Mutating an antibody Fv against an Actinoplanes anti-sigma factor

The target was an anti-sigma regulatory factor (a Ser/Thr protein kinase) from Actinoplanes, or possibly one domain of it: MKPPRSAPPPAHAVELRRWSLTSGDDLHAMRSELTGELSDRRLGDGELGERMTLAATELASNALRHGLPPVQVQLLRTPEDLIIAVSDGDVTGVPQSDGDGGLVAGGRGLLIVGAVADDLCWHADGTVKYVWASFLG

The starting binder was an antibody Fv: VH: QVQLLESGAVLARPGTSVKISCKASGFTITDYAMHWVKQRPGQGLEWIGGNNLKYGTTMYDPKFQGRVTITADTSTSTVFMELSSLRSEDTAVYYCARQSLLYLDYWGQGTLVTVSS VL: DIQMTQSPSSLSASVGDRVTITCKASQDVEFYLSWYQQKPEKAPKSLIYYVDRLEDGVPSRFSGSGSGTDYTLTISSLQPEDFATYYCLQDDSTPWTFGGGTKVEIK

This is the structural model for those sequences.
């Protein structure tokens, strides 16, 4: 599996919502609140909301499990798409999924996100690493 | 439509080998990981191993101690499981199953293997 | 290996009852938890994946919940066709492990 391509989040993206995560309880709450946020704003249909929520859960779980604090999840919007961006303090190393095709745990999250998102990218700026997924809508 | 059709029931003696087939239709077998699951009579489900042909990956439960081999023939869209050095506790139904990204979404009808002296 | 402790191992219930089945994992399985229904002499059938997502065609009386190590399958109003054995599966790490099963019988 190739790593996600390297690109910063679009500079013109507008932040709609942000969550700071420290635990699995925060992850569970974020998943529920994101679902509500998308519904309340009438952004995306049920299928798109399910894809975005799945991607956010996987990226955030990966950051909590393998990254360094602080862990942040952002819902962003451009005129063309919706974006889930997840950041953590681990600015080293390129994000990669395991080459086992989903048979081994711990690397499957990026495979899942790649299957449900329209684009998957990463970027590090010396203090923060972002992994972000876009959804055309 | 997706289907997994397994080979017929087998009666085998201890110490011999059995090779079970699982013929796939309605999808390309190199696009999905394929798994084998054991169920002894009246007992629960036990994962044996899985194979993803696209990545060339095969994993087995160590409990089978190198007695199991999972292979495939893409030209016939068929996955195989060979179990050697058969024992009485290998008497079971053997299911093949396809892995979607998140779960086992399609299952074969099961192959009964009976090991008796 | 991740141990999946499923309870109860069997239960008797009447049509219309609310049924709750639990699986406890020996470590966090990161939402990689699915539920299967098996009727006698049949292959298992997927009901729920990713903890709480219903497979297409599964009645809405089935629901899943949980996180970390503790997971629950709920049938809100048991129907005659729901008498079966139910299994959870973790696929967070190999070897993949099933719960021991819960046989739901008519009272």

Numbering runs sequentially along each chain. Binder residues carry VH or VL, and unprefixed residues belong to the target. The structures and binding effects described are model predictions, and experiments might find otherwise.

The site combined a helical surface with a glycine-rich loop, D100 to A105. The helices presented hydrophobic L54 and I112 among charged residues, including R31, E50, E58, R65 and R108. At the start, VL covered much of this surface: VL Y32 and VL Y50 hydrogen-bonded to E58, while VL D52, VL D91 and VL D92 formed salt bridges with R31, R108 and R65, respectively. CDR-H3 lay against I112 and L54, and CDR-H2 met the loop.

The first step combined VH Y55Q, VH T57S and VH M59V in CDR-H2 with VL E30D in CDR-L1, and was predicted to be neutral. The glutamine hydrogen-bonded to the backbone of G99, and the aspartate kept the bond to S61 while adding a salt bridge to R65. However, the smaller serine only grazed D100 and L103, and the valine lost the methionine's contact with L103. New polar bonds may have offset lost packing. The starting design was kept.

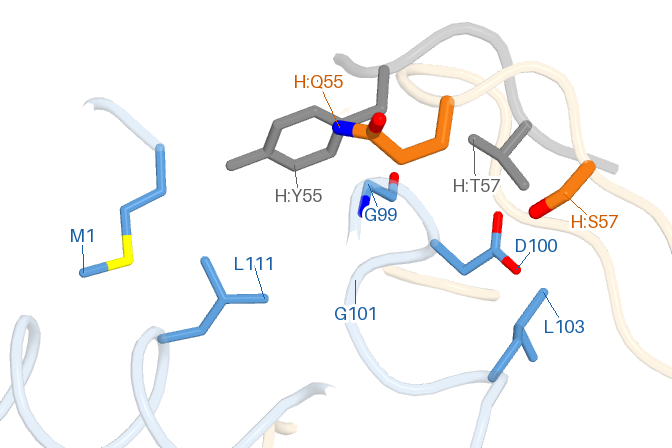
VH Y55Q and VH T57S near target G99, D100, G101 and L103, with old side chains gray, new ones orange and target residues blue. These views use one predicted model apiece and draw its polar contacts as dashes; the discussion ignores those that don't recur across predictions.

VH T57N, tried alone in CDR-H2, was inferior to the starting design by the score. Threonine had rested against both D100 and L103. Asparagine stayed against D100 and hydrogen-bonded to its backbone, but left L103. The bond apparently did not repay the lost hydrophobic contact, and the mutation was set aside.

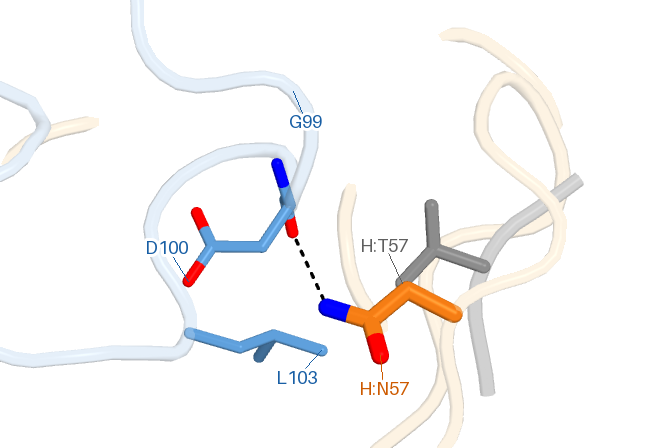
VH T57N with target G99, D100 and L103.

The next step paired VH N52D and VH T57N in CDR-H2 with VL F31Y in CDR-L1 and VL R53F in CDR-L2, and predicted affinity rose. VH D52 hydrogen-bonded to the backbone of G102 and leaned on L103, where asparagine had made only glancing contact. VH N57 again bonded to the backbone of D100, this time keeping L103. VL Y31 stayed on T57 but traded L27 for R31.

At VL 53, arginine had bonded to the backbone of E50 but placed a positive charge near R31. Phenylalanine removed that likely repulsion and lay across E50, T53 and L54. This step could not divide the credit among the four mutations, and all were carried forward in the best design so far.

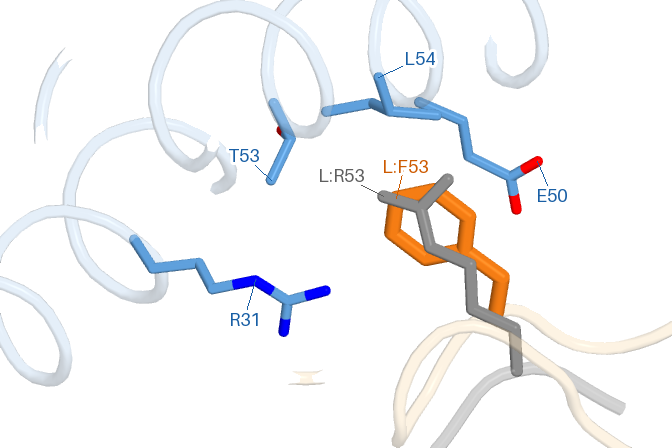
VL R53F with target R31, E50, T53 and L54.

VL F53V, in CDR-L2, brought a predicted loss. Valine kept the contact with E50 but no longer reached T53 or L54, and elsewhere VL E30 lost its bond to S61. Valine is uncharged too, so the result suggests that the ring contributed by covering the helix as well as by displacing a charge. Phenylalanine stayed.

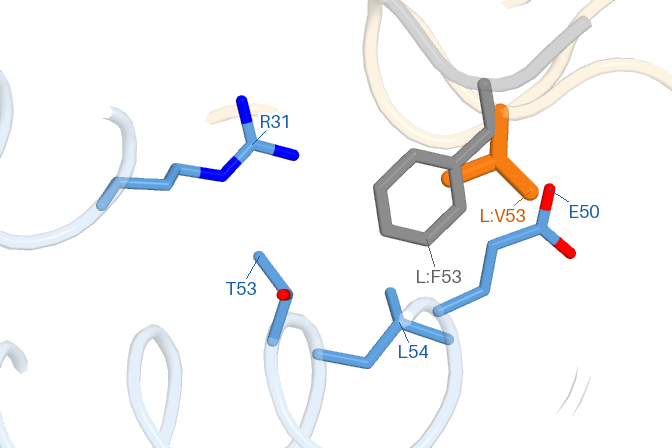
VL F53V beside target R31, E50, T53 and L54.

In CDR-L3, VL D92P was predicted to be deleterious and was not kept. By now the aspartate only skimmed A105, G106 and R108, and proline did the same, so the local contacts explain little. Elsewhere, VH L101 left I112 and VL E30 lost S61. Proline restricts the backbone and removed a negative charge near an arginine, and either effect might have shifted the fit.

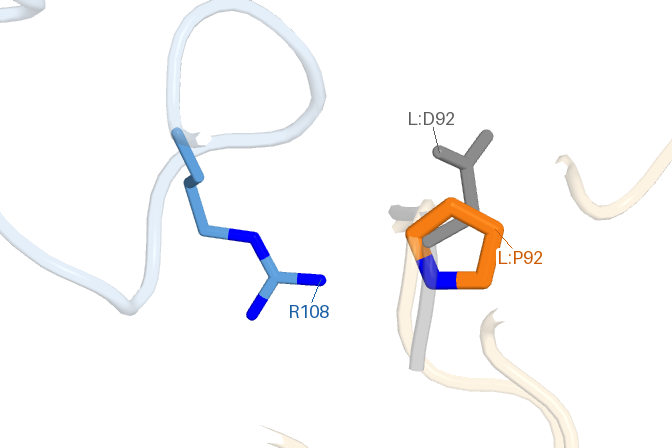
VL D92P and target R108.

Combining VH D52G (CDR-H2), VL Y32W (CDR-L1), VL Y50F (CDR-L2) and VL S93D (CDR-L3) gave a large predicted loss. The variant could not be placed reliably on the target, so its contacts are unknown. Both tyrosines had hydrogen-bonded to E58, and neither replacement has their hydroxyl. Glycine also removed the carboxylate that had met the target loop. These are plausible causes, though none was isolated, and all four mutations were discarded.

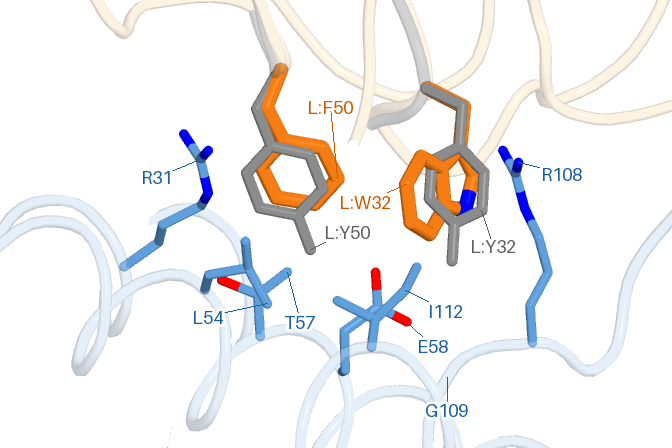
VL Y32W and VL Y50F, laid onto the earlier design's pose, with target R31, L54, T57, E58, R108 and I112.

With VH T58F (CDR-H2), VH L101I (CDR-H3), VL Y31E (CDR-L1) and VL Y50Q (CDR-L2), predicted affinity fell sharply. Again no dependable binding arrangement emerged. The two tyrosines had together covered R31, L54 and T57, and flexible polar side chains would probably replace those rings poorly. The mutations also altered the leucine resting on I112 and A115 and added bulk near L103, so the cause remained open. None was retained.

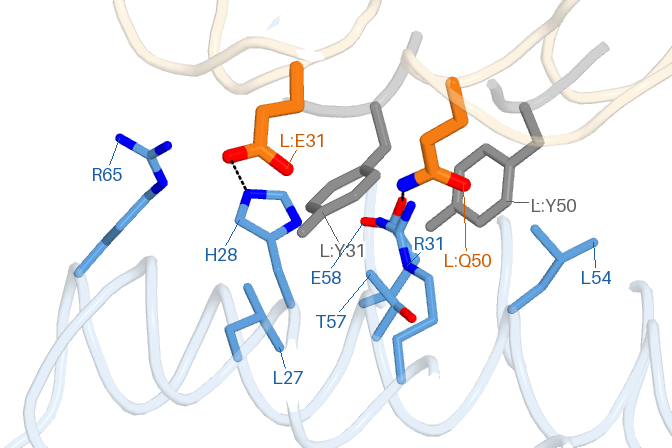
VL Y50Q and VL Y31E among target R31, L54, T57 and E58.

The single CDR-L2 mutation VL Y50K was inferior to the best design so far by the score. Lysine formed a salt bridge with E58 and still touched L54, but the packing against R31 and T57 disappeared, as did the backbone hydrogen bond to R31. Tyrosine offers a polar tip and a broad ring at once, and matching the charge of E58 seemingly could not replace that combination. The tyrosine was kept.

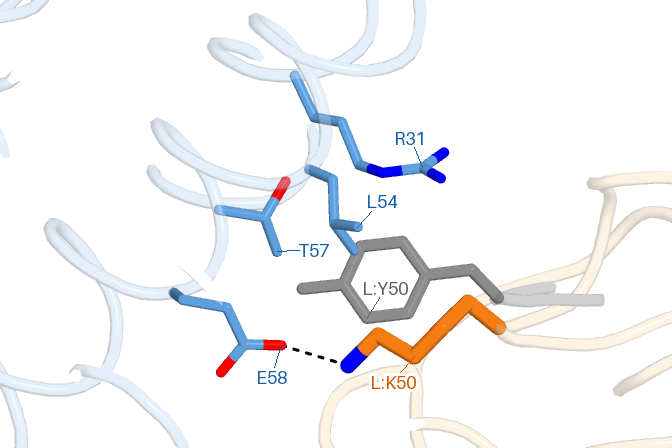
VL Y50K with target R31, L54, T57 and E58.

Next door in CDR-L2, VL V51A produced a predicted gain. Valine had only brushed R31, alanine made no lasting contact, and VL Y32 lost its packing against E58, so the contacts do not account for the improvement. A smaller side chain may have let the loop settle more comfortably. The alanine became part of the best design so far.

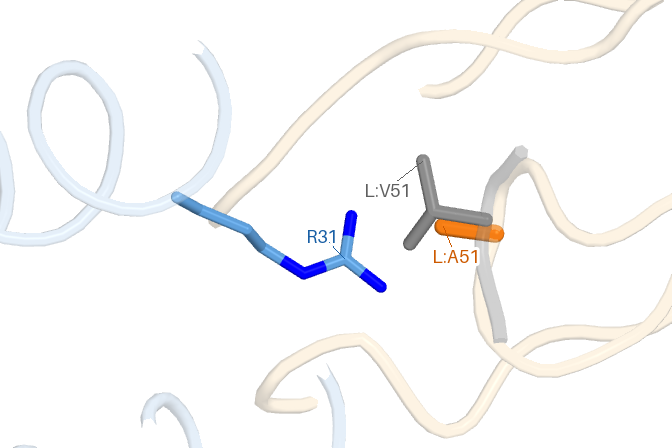
VL V51A near target R31.

The following step joined VH Y55W in CDR-H2, VH L101G and VH L102Y in CDR-H3, and VL S93D in CDR-L3, and was predicted to be strongly deleterious. The modelled complex was too uncertain to read. Beforehand, VH Y55 had lain against G101 and L111, VH L101 against I112 and A115, and VH L102 against L54. Removing one side chain while enlarging two others may have spoiled this largely hydrophobic fit. The set was dropped.

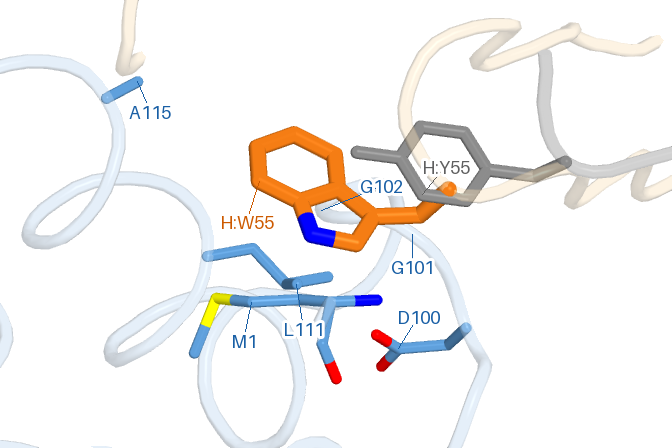
VH Y55W with target D100, G101, G102, L111 and A115.

VH A33M, in CDR-H1, caused a large predicted loss and was not adopted. Neither alanine nor methionine held a consistent contact with the target, although VH Y55 lost its contact with L111. The contacts leave the size of the effect unexplained. Possibly the longer side chain crowded the neighboring binder loops.

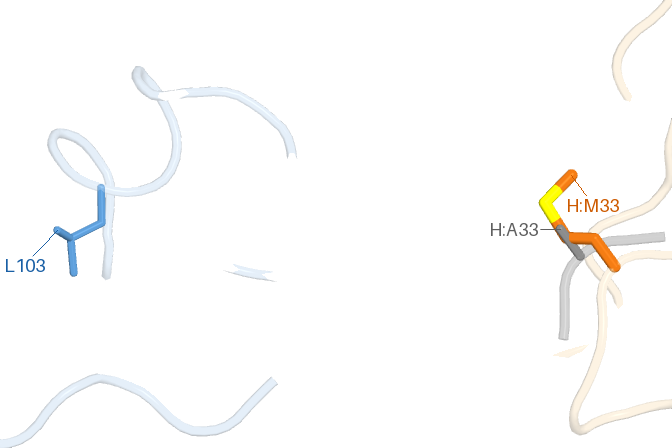
VH A33M and target L103.

Predicted affinity fell steeply with VH D52K in CDR-H2. In the best design so far, the aspartate sat only loosely beside G101, G102 and L103. Lysine made firmer contact with L103, while VH Y55 again left L111. An added contact is therefore no guarantee of a predicted gain. A short hydrogen-bond acceptor probably suits the loop's exposed backbone NH groups better than a long, positive donor does. Aspartate remained.

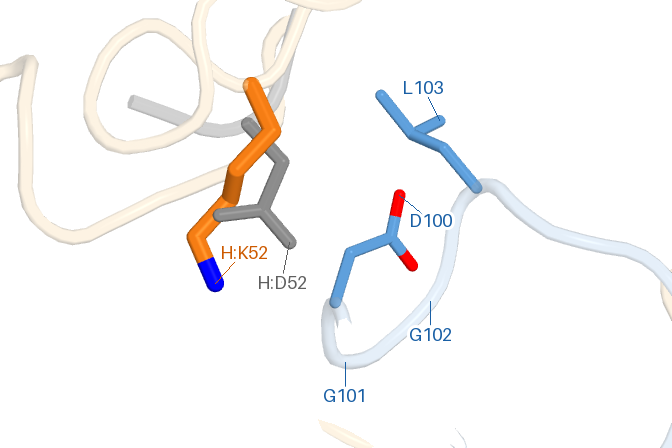
VH D52K beside target D100, G101, G102 and L103.

VL Y49W, at a framework position just before CDR-L2, was predicted to be beneficial. Tyrosine had hydrogen-bonded to E50, whereas tryptophan gave up that bond and settled against L54. Around it, VH L102 moved from L54 to I112, VH L101 left I112 and A115, VH Q99 met L103, and VL Y32 regained its packing against E58. Covering a leucine with the larger ring may have been worth more than the polar bond, though the rearrangement could also have contributed. This variant became the best design so far.

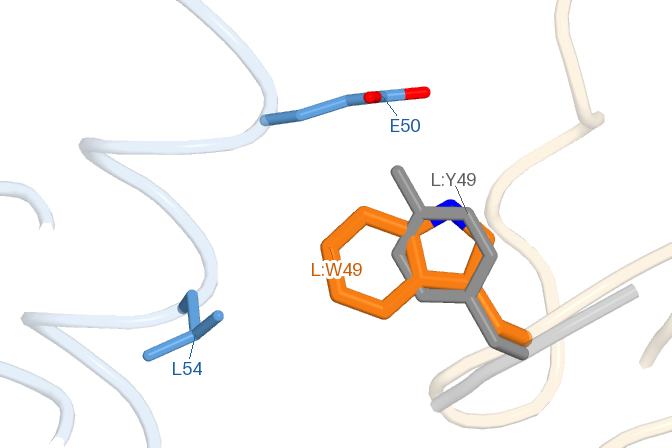
VL Y49W with target E50 and L54.

Together, VH G50F (CDR-H2), VL E30K (CDR-L1), and VL A51I and VL D52G (CDR-L2) were far inferior by the score. Lysine lost the glutamate's hydrogen bond to S61 and salt bridge to R65, and glycine lost the aspartate's salt bridge to R31. Isoleucine merely grazed R31. Phenylalanine reached V104, but VH M59 lost that residue, and VH D52 and VH Q99 lost contacts with L103. Removing acidic partners from target arginines is a likely cause, although the added bulk may share the blame. Nothing was carried forward.

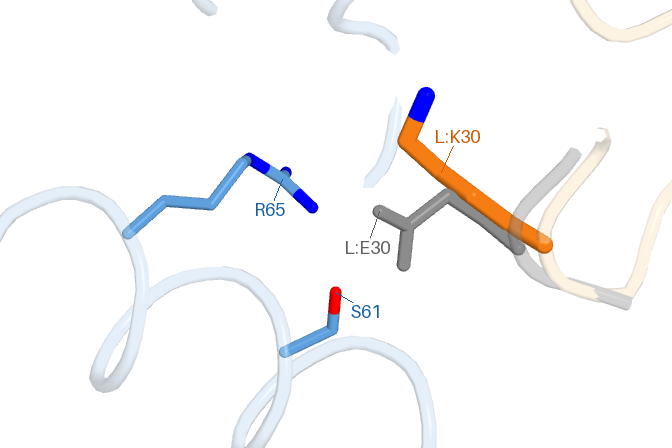
VL E30K near target S61 and R65.

VL F53R, which restored the starting residue in CDR-L2, gave a large predicted loss. Arginine recovered its bond to the backbone of E50, but gave up T53 and L54 and once more stood close to the like-charged R31. Contacts between VH and the target loop also shifted. This reversal isolated one of the four mutations adopted together earlier. Along with the valine result, it suggests that the position benefits both from aromatic coverage and from lacking a positive charge. Phenylalanine was retained.

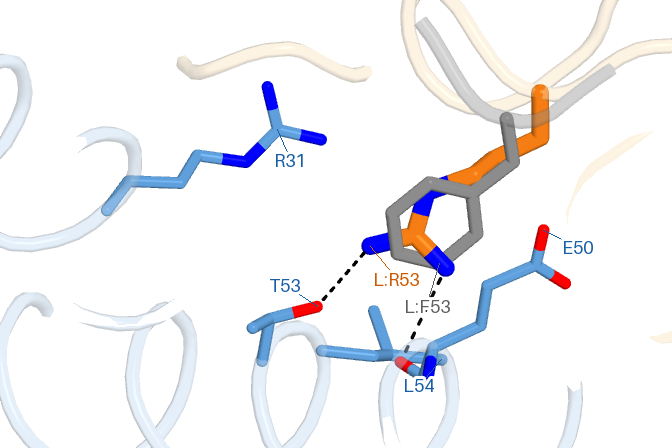
VL F53R with target R31, E50, T53 and L54.

A step combining VH A33L (CDR-H1), VH Y55S (CDR-H2), and VL Y50P and VL F53L (CDR-L2) was predicted to be highly deleterious. No trustworthy placement on the target was found. The mutations removed the ring lying on G101, G102 and L111 and two of those covering L54, while enlarging VH 33 and putting a proline into CDR-L2. Any of these could have mattered, and all were discarded.

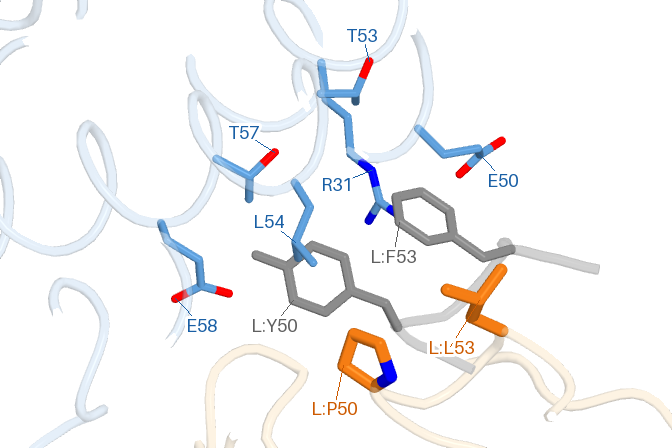
VL Y50P and VL F53L among target R31, E50, T53, L54, T57 and E58.

The best design overall carried VH N52D, VH T57N, VL F31Y, VL Y49W, VL V51A and VL R53F. It was far superior to the start by the score, and its interface was modelled with confidence.

Its sequence was: VH: QVQLLESGAVLARPGTSVKISCKASGFTITDYAMHWVKQRPGQGLEWIGGNDLKYGNTMYDPKFQGRVTITADTSTSTVFMELSSLRSEDTAVYYCARQSLLYLDYWGQGTLVTVSS VL: DIQMTQSPSSLSASVGDRVTITCKASQDVEYYLSWYQQKPEKAPKSLIWYADFLEDGVPSRFSGSGSGTDYTLTISSLQPEDFATYYCLQDDSTPWTFGGGTKVEIK

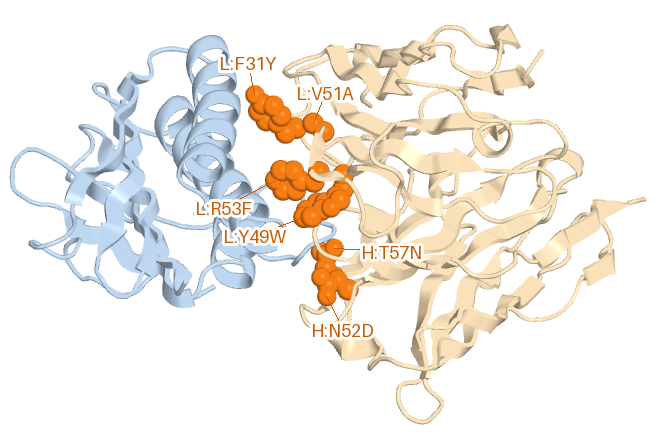
The whole final complex, with the target pale blue, the binder pale orange and side chains that differ from the start as orange spheres.

For this target, the predictions favor aromatic coverage of the helical patch around L54. Tryptophan at VL 49, tyrosine at VL 50 and phenylalanine at VL 53 all met that leucine, and each outperformed the alternatives tried singly at its position. In the final model, VL Y50 and VL Y32 hydrogen-bonded to E58, and VL Y31 lay against L27, R31 and T57 while bonding to H28. Acidic residues answered the surrounding arginines: VL E30 paired with R65, VL D52 with R31 and VL D91 with R108. These pairings were never tested singly.

On the VH side, the favored design offered short or polar side chains to the glycine-rich loop, with VH D52 and VH Q99 bonding to the backbone of L103 and VH N57 beside G101. VH Y55 spanned the loop and L111, VH H35 and VH M59 met V104, and VH L101 and VH L102 covered V116 and I112. Alanine was preferred at VH 33 and VL 51, despite making little contact. The predictions argue against positive charge at VL 53 or VH 52, extra bulk at VH 33, proline at VL 92, and giving up the rings over L54, even in exchange for a salt bridge.